Editing a nanobody against a bacterial DUF2249 domain

The surface covered by the binder in these models was a patch of helices and adjoining loops, with a mix of charged, polar and hydrophobic side chains. It belonged to a bacterial DUF2249 domain-containing protein, and the binder was a nanobody, a single antibody domain with three variable loops, CDR1 to CDR3. Nothing here was measured: the structures were predicted, and every judgment about binding was drawn from them.

The target sequence, possibly one domain of the protein: MNFQKPTGAIYDVRRLPSERKQSAVLSMFDGLRPSQTFTVVLDFDPDKLKRQFEAFFAGEHIWVCLKPGPPEWLIEIARPQSAR

The starting nanobody: QLQLVESGGGLVQAGGSMRLSCAASGTGSILYMGWHRQAPGKQRELVARIGSVSTTYDDSVKGRFTISRDNTKNTVYLQMNSLKVEDTAVYYCAALAGGIIGGRYTVDDYWGQGTQVTVSS

Structure prediction before any mutation:
Amino acid sequence: MNFQKPTGAIYDVRRLPSERKQSAVLSMFDGLRPSQTFTVVLDFDPDKLKRQFEAFFAGEHIWVCLKPGPPEWLIEIARPQSAR
Amino acid sequence: QLQLVESGGGLVQAGGSMRLSCAASGTGSILYMGWHRQAPGKQRELVARIGSVSTTYDDSVKGRFTISRDNTKNTVYLQMNSLKVEDTAVYYCAALAGGIIGGRYTVDDYWGQGTQVTVSS
């Protein structure tokens, strides 16, 4: 097993209602300051969410898949220090 | 589901100003709205984005462009001042919004049809 360890706070959205999972991730990201990070535990395929980050937050985010799913994904999301 | 309707755009002389508008209608909880642009032969890029507390500008437009929001009309504006030929592009309104589609909650991206801005020297 070659999983990268998370480096920030860990949030598990699996027990949230479905209608709150994606918005919770986006809300945590909105609250990040430069150089801050968090890790989320997801029970849904994050590909659409990842593409939305690429479209809307290019140059403002770092996305690292620490553990690919299914059944769970661990994704580290960060703001780079040189955010524009 | 959300619909974005852009207005504004057209031809303007370098050094001039132009204001774009984007009205959002439909169902959904808007998390972010903003403007992207695509110049000929280039990828679409963020110009400006407004969230609940944050505002972000591409470095190339800082100090010249201003994004603002009228929450009573669910409308976002882009005031473009000191326009340069390099600002010539199709400008797209975009939003990230959450809502129920097909009985399932999801966060989706929505895009307008685009409006041409042409800056002549």

Numbering ran sequentially along each chain, without an antibody scheme. A script chose the edits, and each variant was made from and compared with the best design so far, the baseline.

The first variant carried A95G, in CDR3. The starting nanobody could not be placed reliably on the target, so its Ala95 had no assignable partners. The ranking was essentially unchanged, and alanine stayed. Removing a methyl group left the placement uncertain.

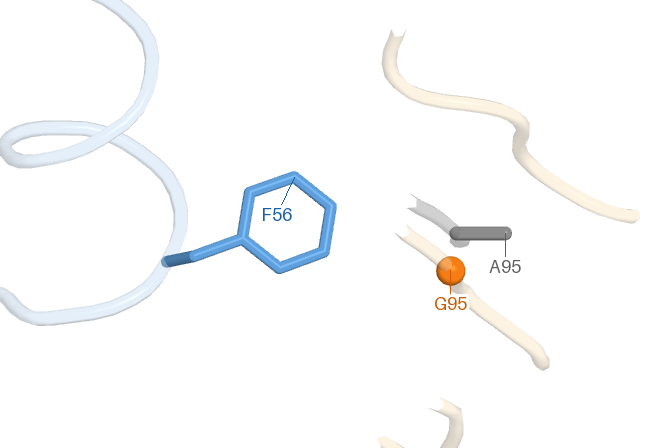
A95G is shown with target Phe56, with the old side chain in gray, the new one in orange and target residues in blue, as in the other close-ups. In every panel, a dashed line is a polar contact in that particular model; only those that persist from model to model count as bonds in the text.

V107I lengthened a CDR3 side chain whose partners were likewise unknown. The variant ranked higher and became the baseline. A credible complex now emerged, in which binder Ile107 lay against target Gln22, Ser23 and Leu26 while its backbone hydrogen-bonded to target Lys48 and Gln52. The extra carbon probably filled this helical patch better than valine could, helping to anchor the loop.

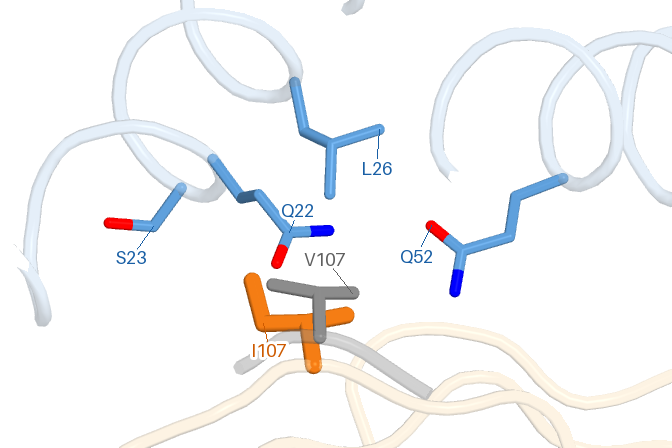
V107I is shown with target Gln22, Ser23, Leu26 and Gln52.

L96R replaced a CDR3 leucine that sat among target Leu26, Gln52 and Phe56. Predicted affinity decreased sharply, and the edit was dropped. No dependable binding arrangement remained, probably because a long, charged side chain was costly to bury in a largely nonpolar spot.

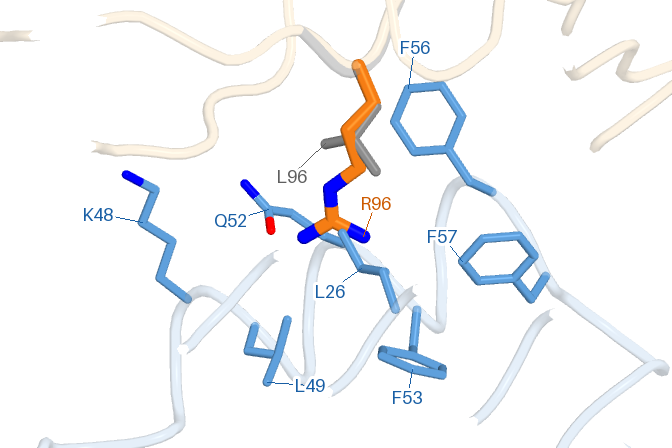
L96R is overlaid on the baseline's pose, with target Leu26, Lys48, Leu49, Gln52, Phe53, Phe56 and Phe57.

T56S trimmed a methyl group from a CDR2 threonine that rested against target Glu60. This variant outperformed the baseline in silico and replaced it. Binder Ser56 hydrogen-bonded to Glu60, and the nanobody's framework residue Leu46 gained contact with target Phe56. Without the methyl, the hydroxyl may have turned more freely toward the carboxylate.

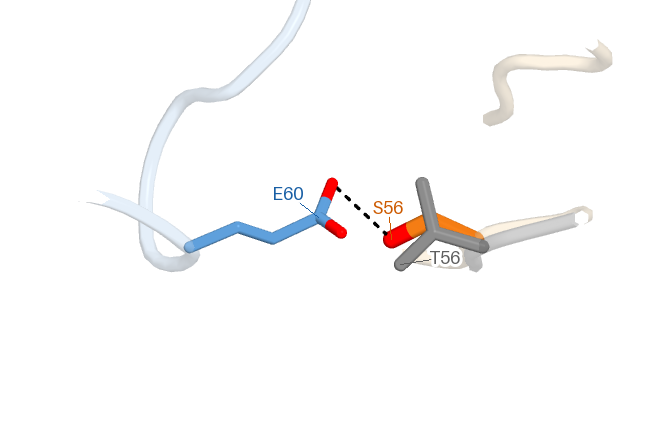
T56S is shown with target Glu60.

V53G removed a CDR2 side chain that had no consistent contact with the target. Predicted affinity increased, and the edit was carried forward. The glycine found no regular partner either, but its neighbour Ser52 gained a hydrogen bond to target Asp30. The benefit was plausibly indirect, since glycine allows backbone shapes that valine resists.

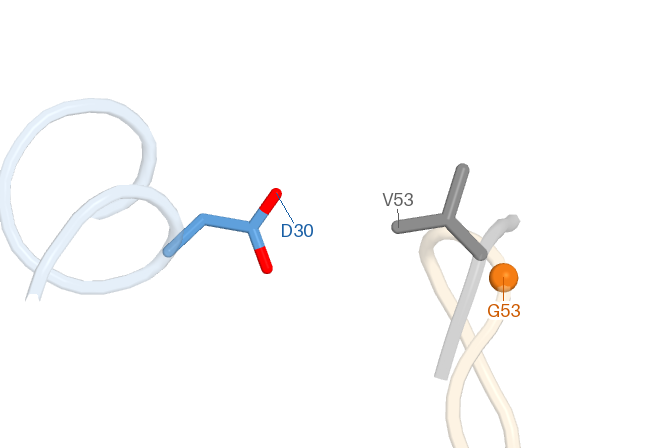
V53G is shown with target Asp30.

R49Y changed a CDR2 arginine that lay along target Phe56 and Phe57, hydrogen-bonded to the backbone of Phe56 and formed a salt bridge with target Glu60. The variant was far inferior by the score and was discarded. The nanobody no longer docked convincingly. Although tyrosine can pair with aromatic rings, it presumably could not replace arginine's charge and flexible reach.

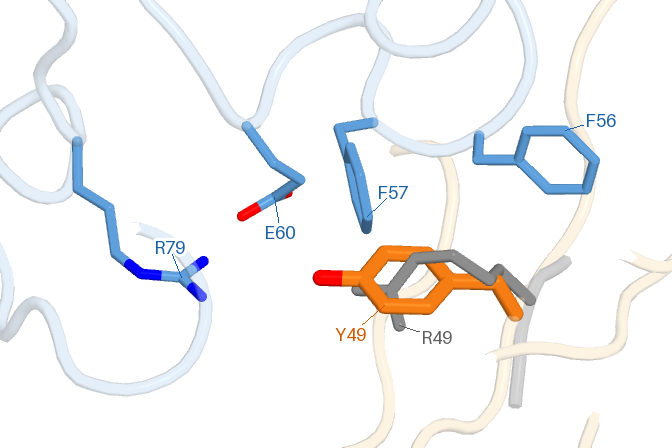
R49Y is shown with target Phe56, Phe57, Glu60 and Arg79.

I107K altered the CDR3 isoleucine that covered target Gln22, Ser23 and Leu26, and whose backbone by then bonded to target Gln22, Lys48 and Gln52. It ranked much lower, so isoleucine remained. Lysine still reached Ser23 and Leu26, but the contact with Gln22 and the backbone hydrogen bonds were gone. Taken with the valine result, this suggested that a sufficiently large, branched hydrophobic group held the backbone in place. Repulsion from Lys48 may also have contributed.

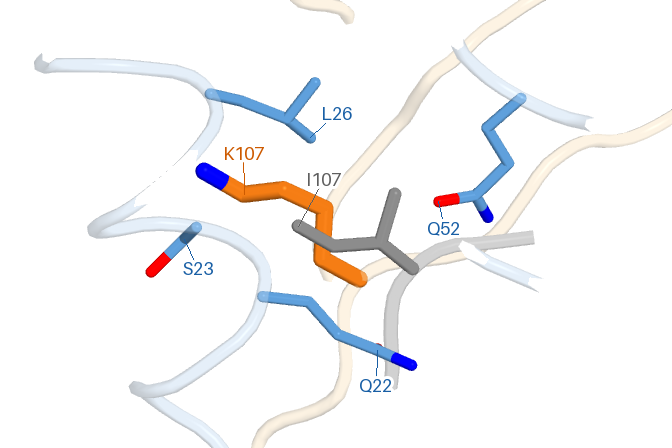
I107K is shown with target Gln22, Ser23, Leu26 and Gln52.

S56I exchanged the CDR2 serine that hydrogen-bonded to target Glu60. The variant underperformed in silico and was set aside. Isoleucine touched Glu60 without bonding to it. Elsewhere, binder Tyr32 lost its hydrogen bond to target Asp30, and binder Leu46 and Leu96 parted from target Phe56 and Leu26, respectively. With threonine and isoleucine both behind serine, the position seemed to suit a small, unbranched hydrogen-bond donor.

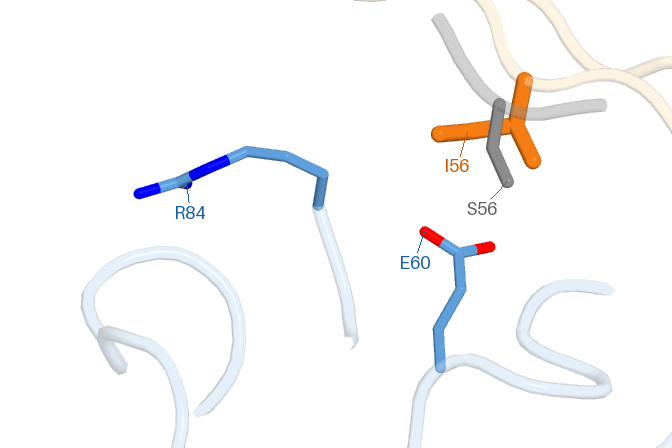
S56I is shown with target Glu60 and Arg84.

D109P substituted a CDR3 aspartate that leaned on target Phe56. There was a large decrease in predicted affinity, and the baseline held. The model gave no trustworthy complex. Proline restricts the backbone and lacks an amide hydrogen, so it may have distorted the loop that carried Ile107.

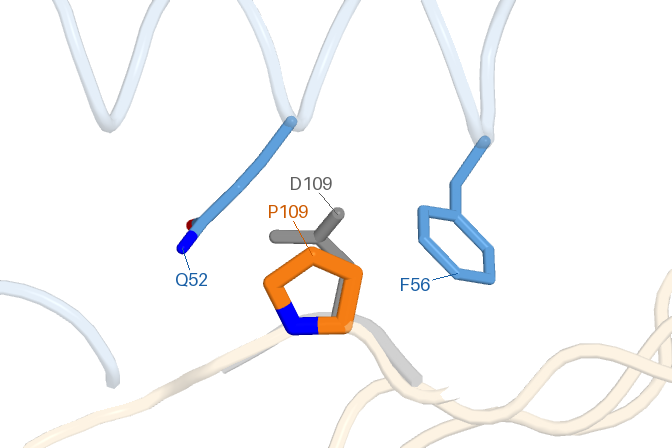
D109P is shown with target Gln52 and Phe56.

R49A shortened the CDR2 arginine that spanned target Phe56, Phe57 and Glu60. This variant ranked far lower and was not kept. Alanine only grazed Phe56, the salt bridge vanished, and binder Ser52 and Ser56 lost their hydrogen bonds to target Asp30 and Glu60. Since neither a large aromatic nor a small residue could stand in, arginine's particular chemistry appeared to hold CDR2 against the target.

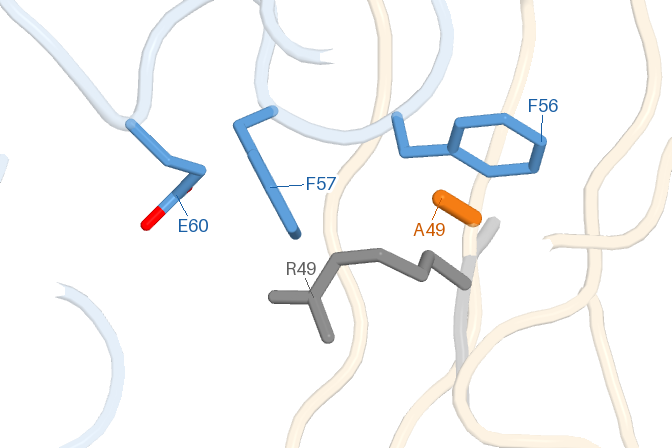
R49A is shown with target Phe56, Phe57 and Glu60.

Y32M replaced the CDR1 tyrosine that hydrogen-bonded to target Asp30 and contacted target Phe57. It was inferior by the score, and tyrosine was retained. Methionine touched both target Phe56 and Phe57 but made no bond to Asp30. Nonpolar contact apparently did not compensate for the missing hydroxyl and ring.

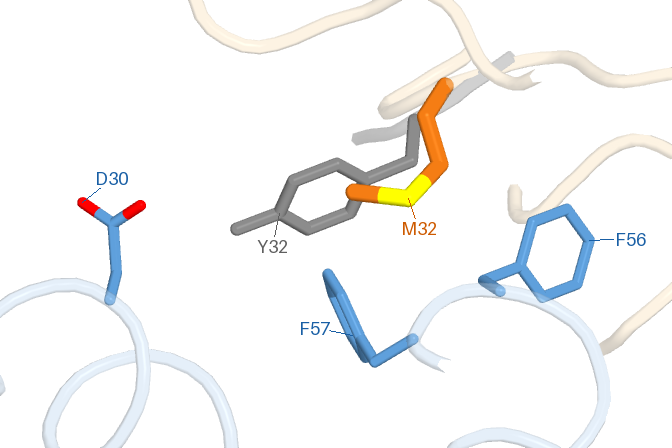
Y32M is shown with target Asp30, Phe56 and Phe57.

L96V put a smaller hydrophobic residue where the CDR3 leucine met target Leu26, Gln52 and Phe56. The variant underperformed by a wide margin in silico, leaving the baseline in place. Its position on the target became uncertain. Hydrophobicity alone seemed insufficient, perhaps because valine branches close to the backbone and lacks leucine's reach.

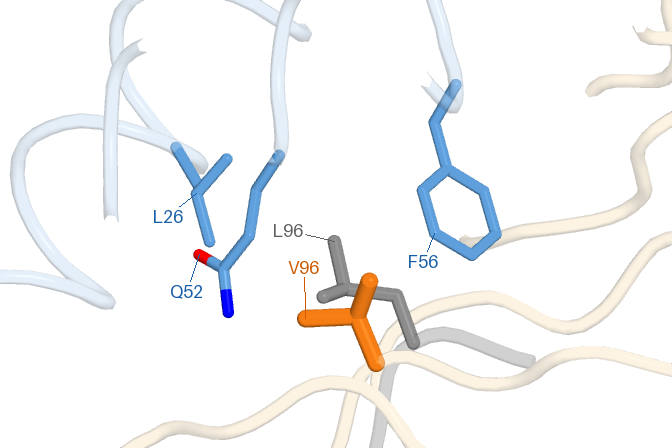
L96V is shown with target Leu26, Gln52 and Phe56.

L96R then recurred, on a baseline that had since acquired T56S+V53G, with the leucine still against target Leu26, Gln52 and Phe56. Again it ranked far lower and was rejected. No reliable complex formed in the prediction, suggesting that the CDR2 edits had not made arginine tolerable here.

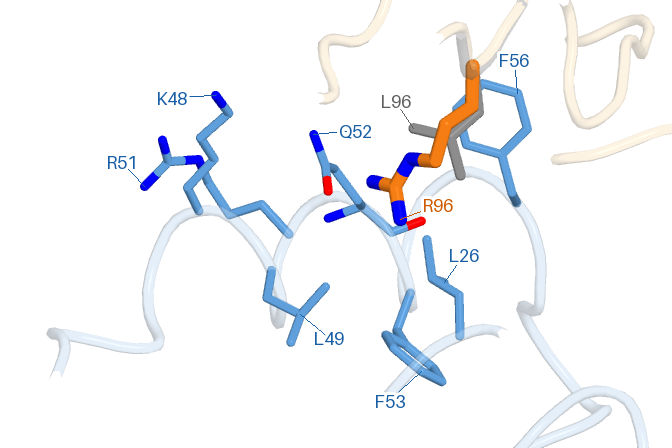
L96R is overlaid on the baseline's pose, with target Leu26, Lys48, Leu49, Arg51, Gln52, Phe53 and Phe56.

A94V enlarged an alanine at the base of CDR3 that touched target Phe56. The variant was superior by the score and became the baseline. Valine kept that contact, and binder Tyr32 now reached Phe56 too. The added bulk likely made a snugger hydrophobic enclosure around the ring.

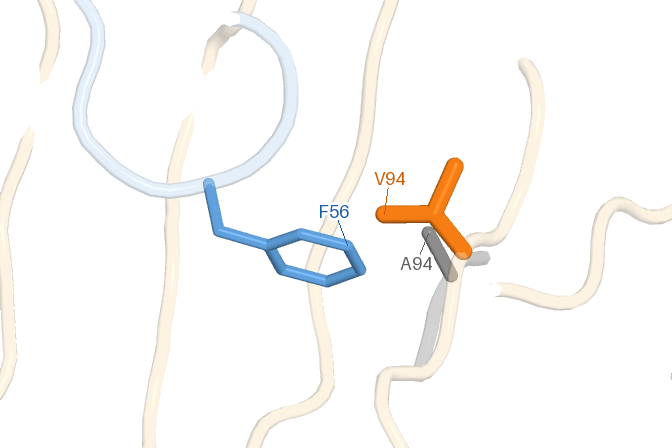
A94V is shown with target Phe56.

Y32H swapped the ring of the CDR1 tyrosine, which now bonded to target Asp30 and lay against target Phe56 and Phe57. Predicted affinity decreased steeply, so tyrosine stayed. The variant could not be positioned with confidence. Histidine is shorter and more polar, and it may have served neither the aspartate nor the phenylalanines, whereas methionine had at least preserved the nonpolar contact.

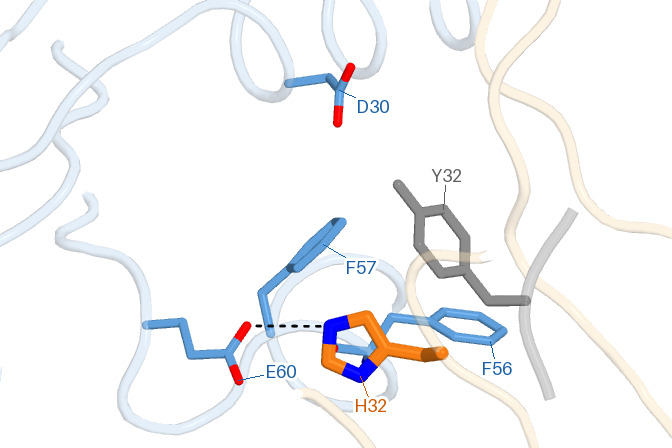
Y32H is shown with target Asp30, Phe56, Phe57 and Glu60.

D108T neutralized a CDR3 aspartate that formed a salt bridge with target Lys48. The variant ranked lower and was not adopted. Threonine merely brushed target Lys48 and Gln52, making the lost charge pair the likely cause.

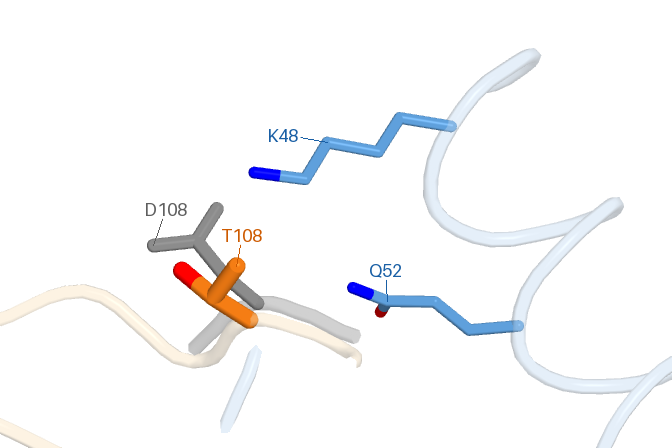
D108T is shown with target Lys48 and Gln52.

I100L moved the branch point of a CDR3 side chain that had no lasting contact with the target. The variant performed about the same in silico, and isoleucine was kept. Leucine did not engage the target either, which fitted a conservative change outside the interface.

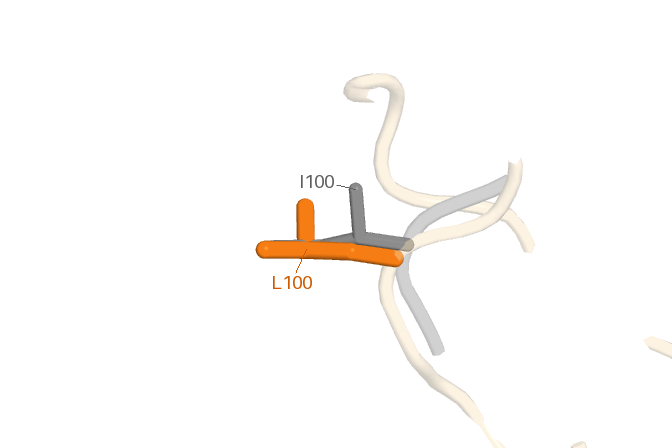
I100L is shown with no target residue near enough to draw.

The best design overall carried V53G+T56S+A94V+V107I. It ranked far higher than the start, and its interface was predicted with moderate confidence.

Its sequence: QLQLVESGGGLVQAGGSMRLSCAASGTGSILYMGWHRQAPGKQRELVARIGSGSTSYDDSVKGRFTISRDNTKNTVYLQMNSLKVEDTAVYYCVALAGGIIGGRYTIDDYWGQGTQVTVSS

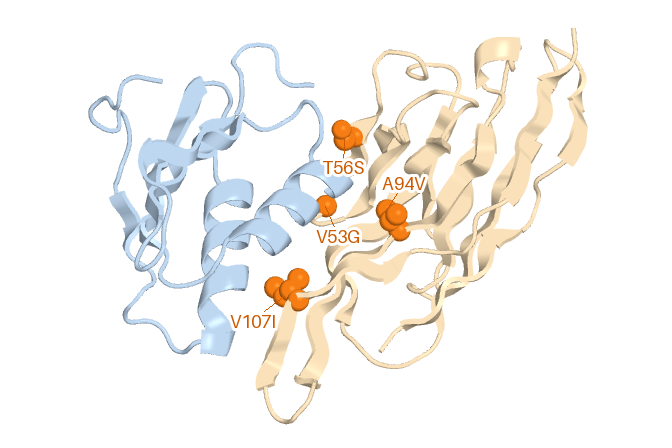
The whole final complex is shown with the target in pale blue, the binder in pale orange and the side chains that differ from the start as orange spheres.

Above all, the predictions favored a close hydrophobic fit around target Phe56 and Leu26. Binder Val94 and Leu96 met Phe56, helped by Leu46 and Asp109, while Ile107 covered Leu26 and presented its backbone to target Lys48 and Gln52. Size mattered in this part of the binder: valine was preferred to alanine at 94, leucine to valine at 96, and isoleucine to valine at 107. Binder His36 and Trp111 also met target Ala55, and Tyr105 met target Glu19, but these positions went untested.

Around that core, the models favored matched polar partners. On the binder, that meant arginine at 49 and serine at 56 facing target Glu60, tyrosine at 32 linking target Asp30 to the phenylalanines, and aspartate at 108 opposite target Lys48. Glycine at 53 seemed to help binder Ser52 reach Asp30. The predictions argued against positive side chains at binder positions 96 and 107, proline at 109, a branched residue at 56, and replacements at 32 or 49 that offered only part of the original side chain's chemistry.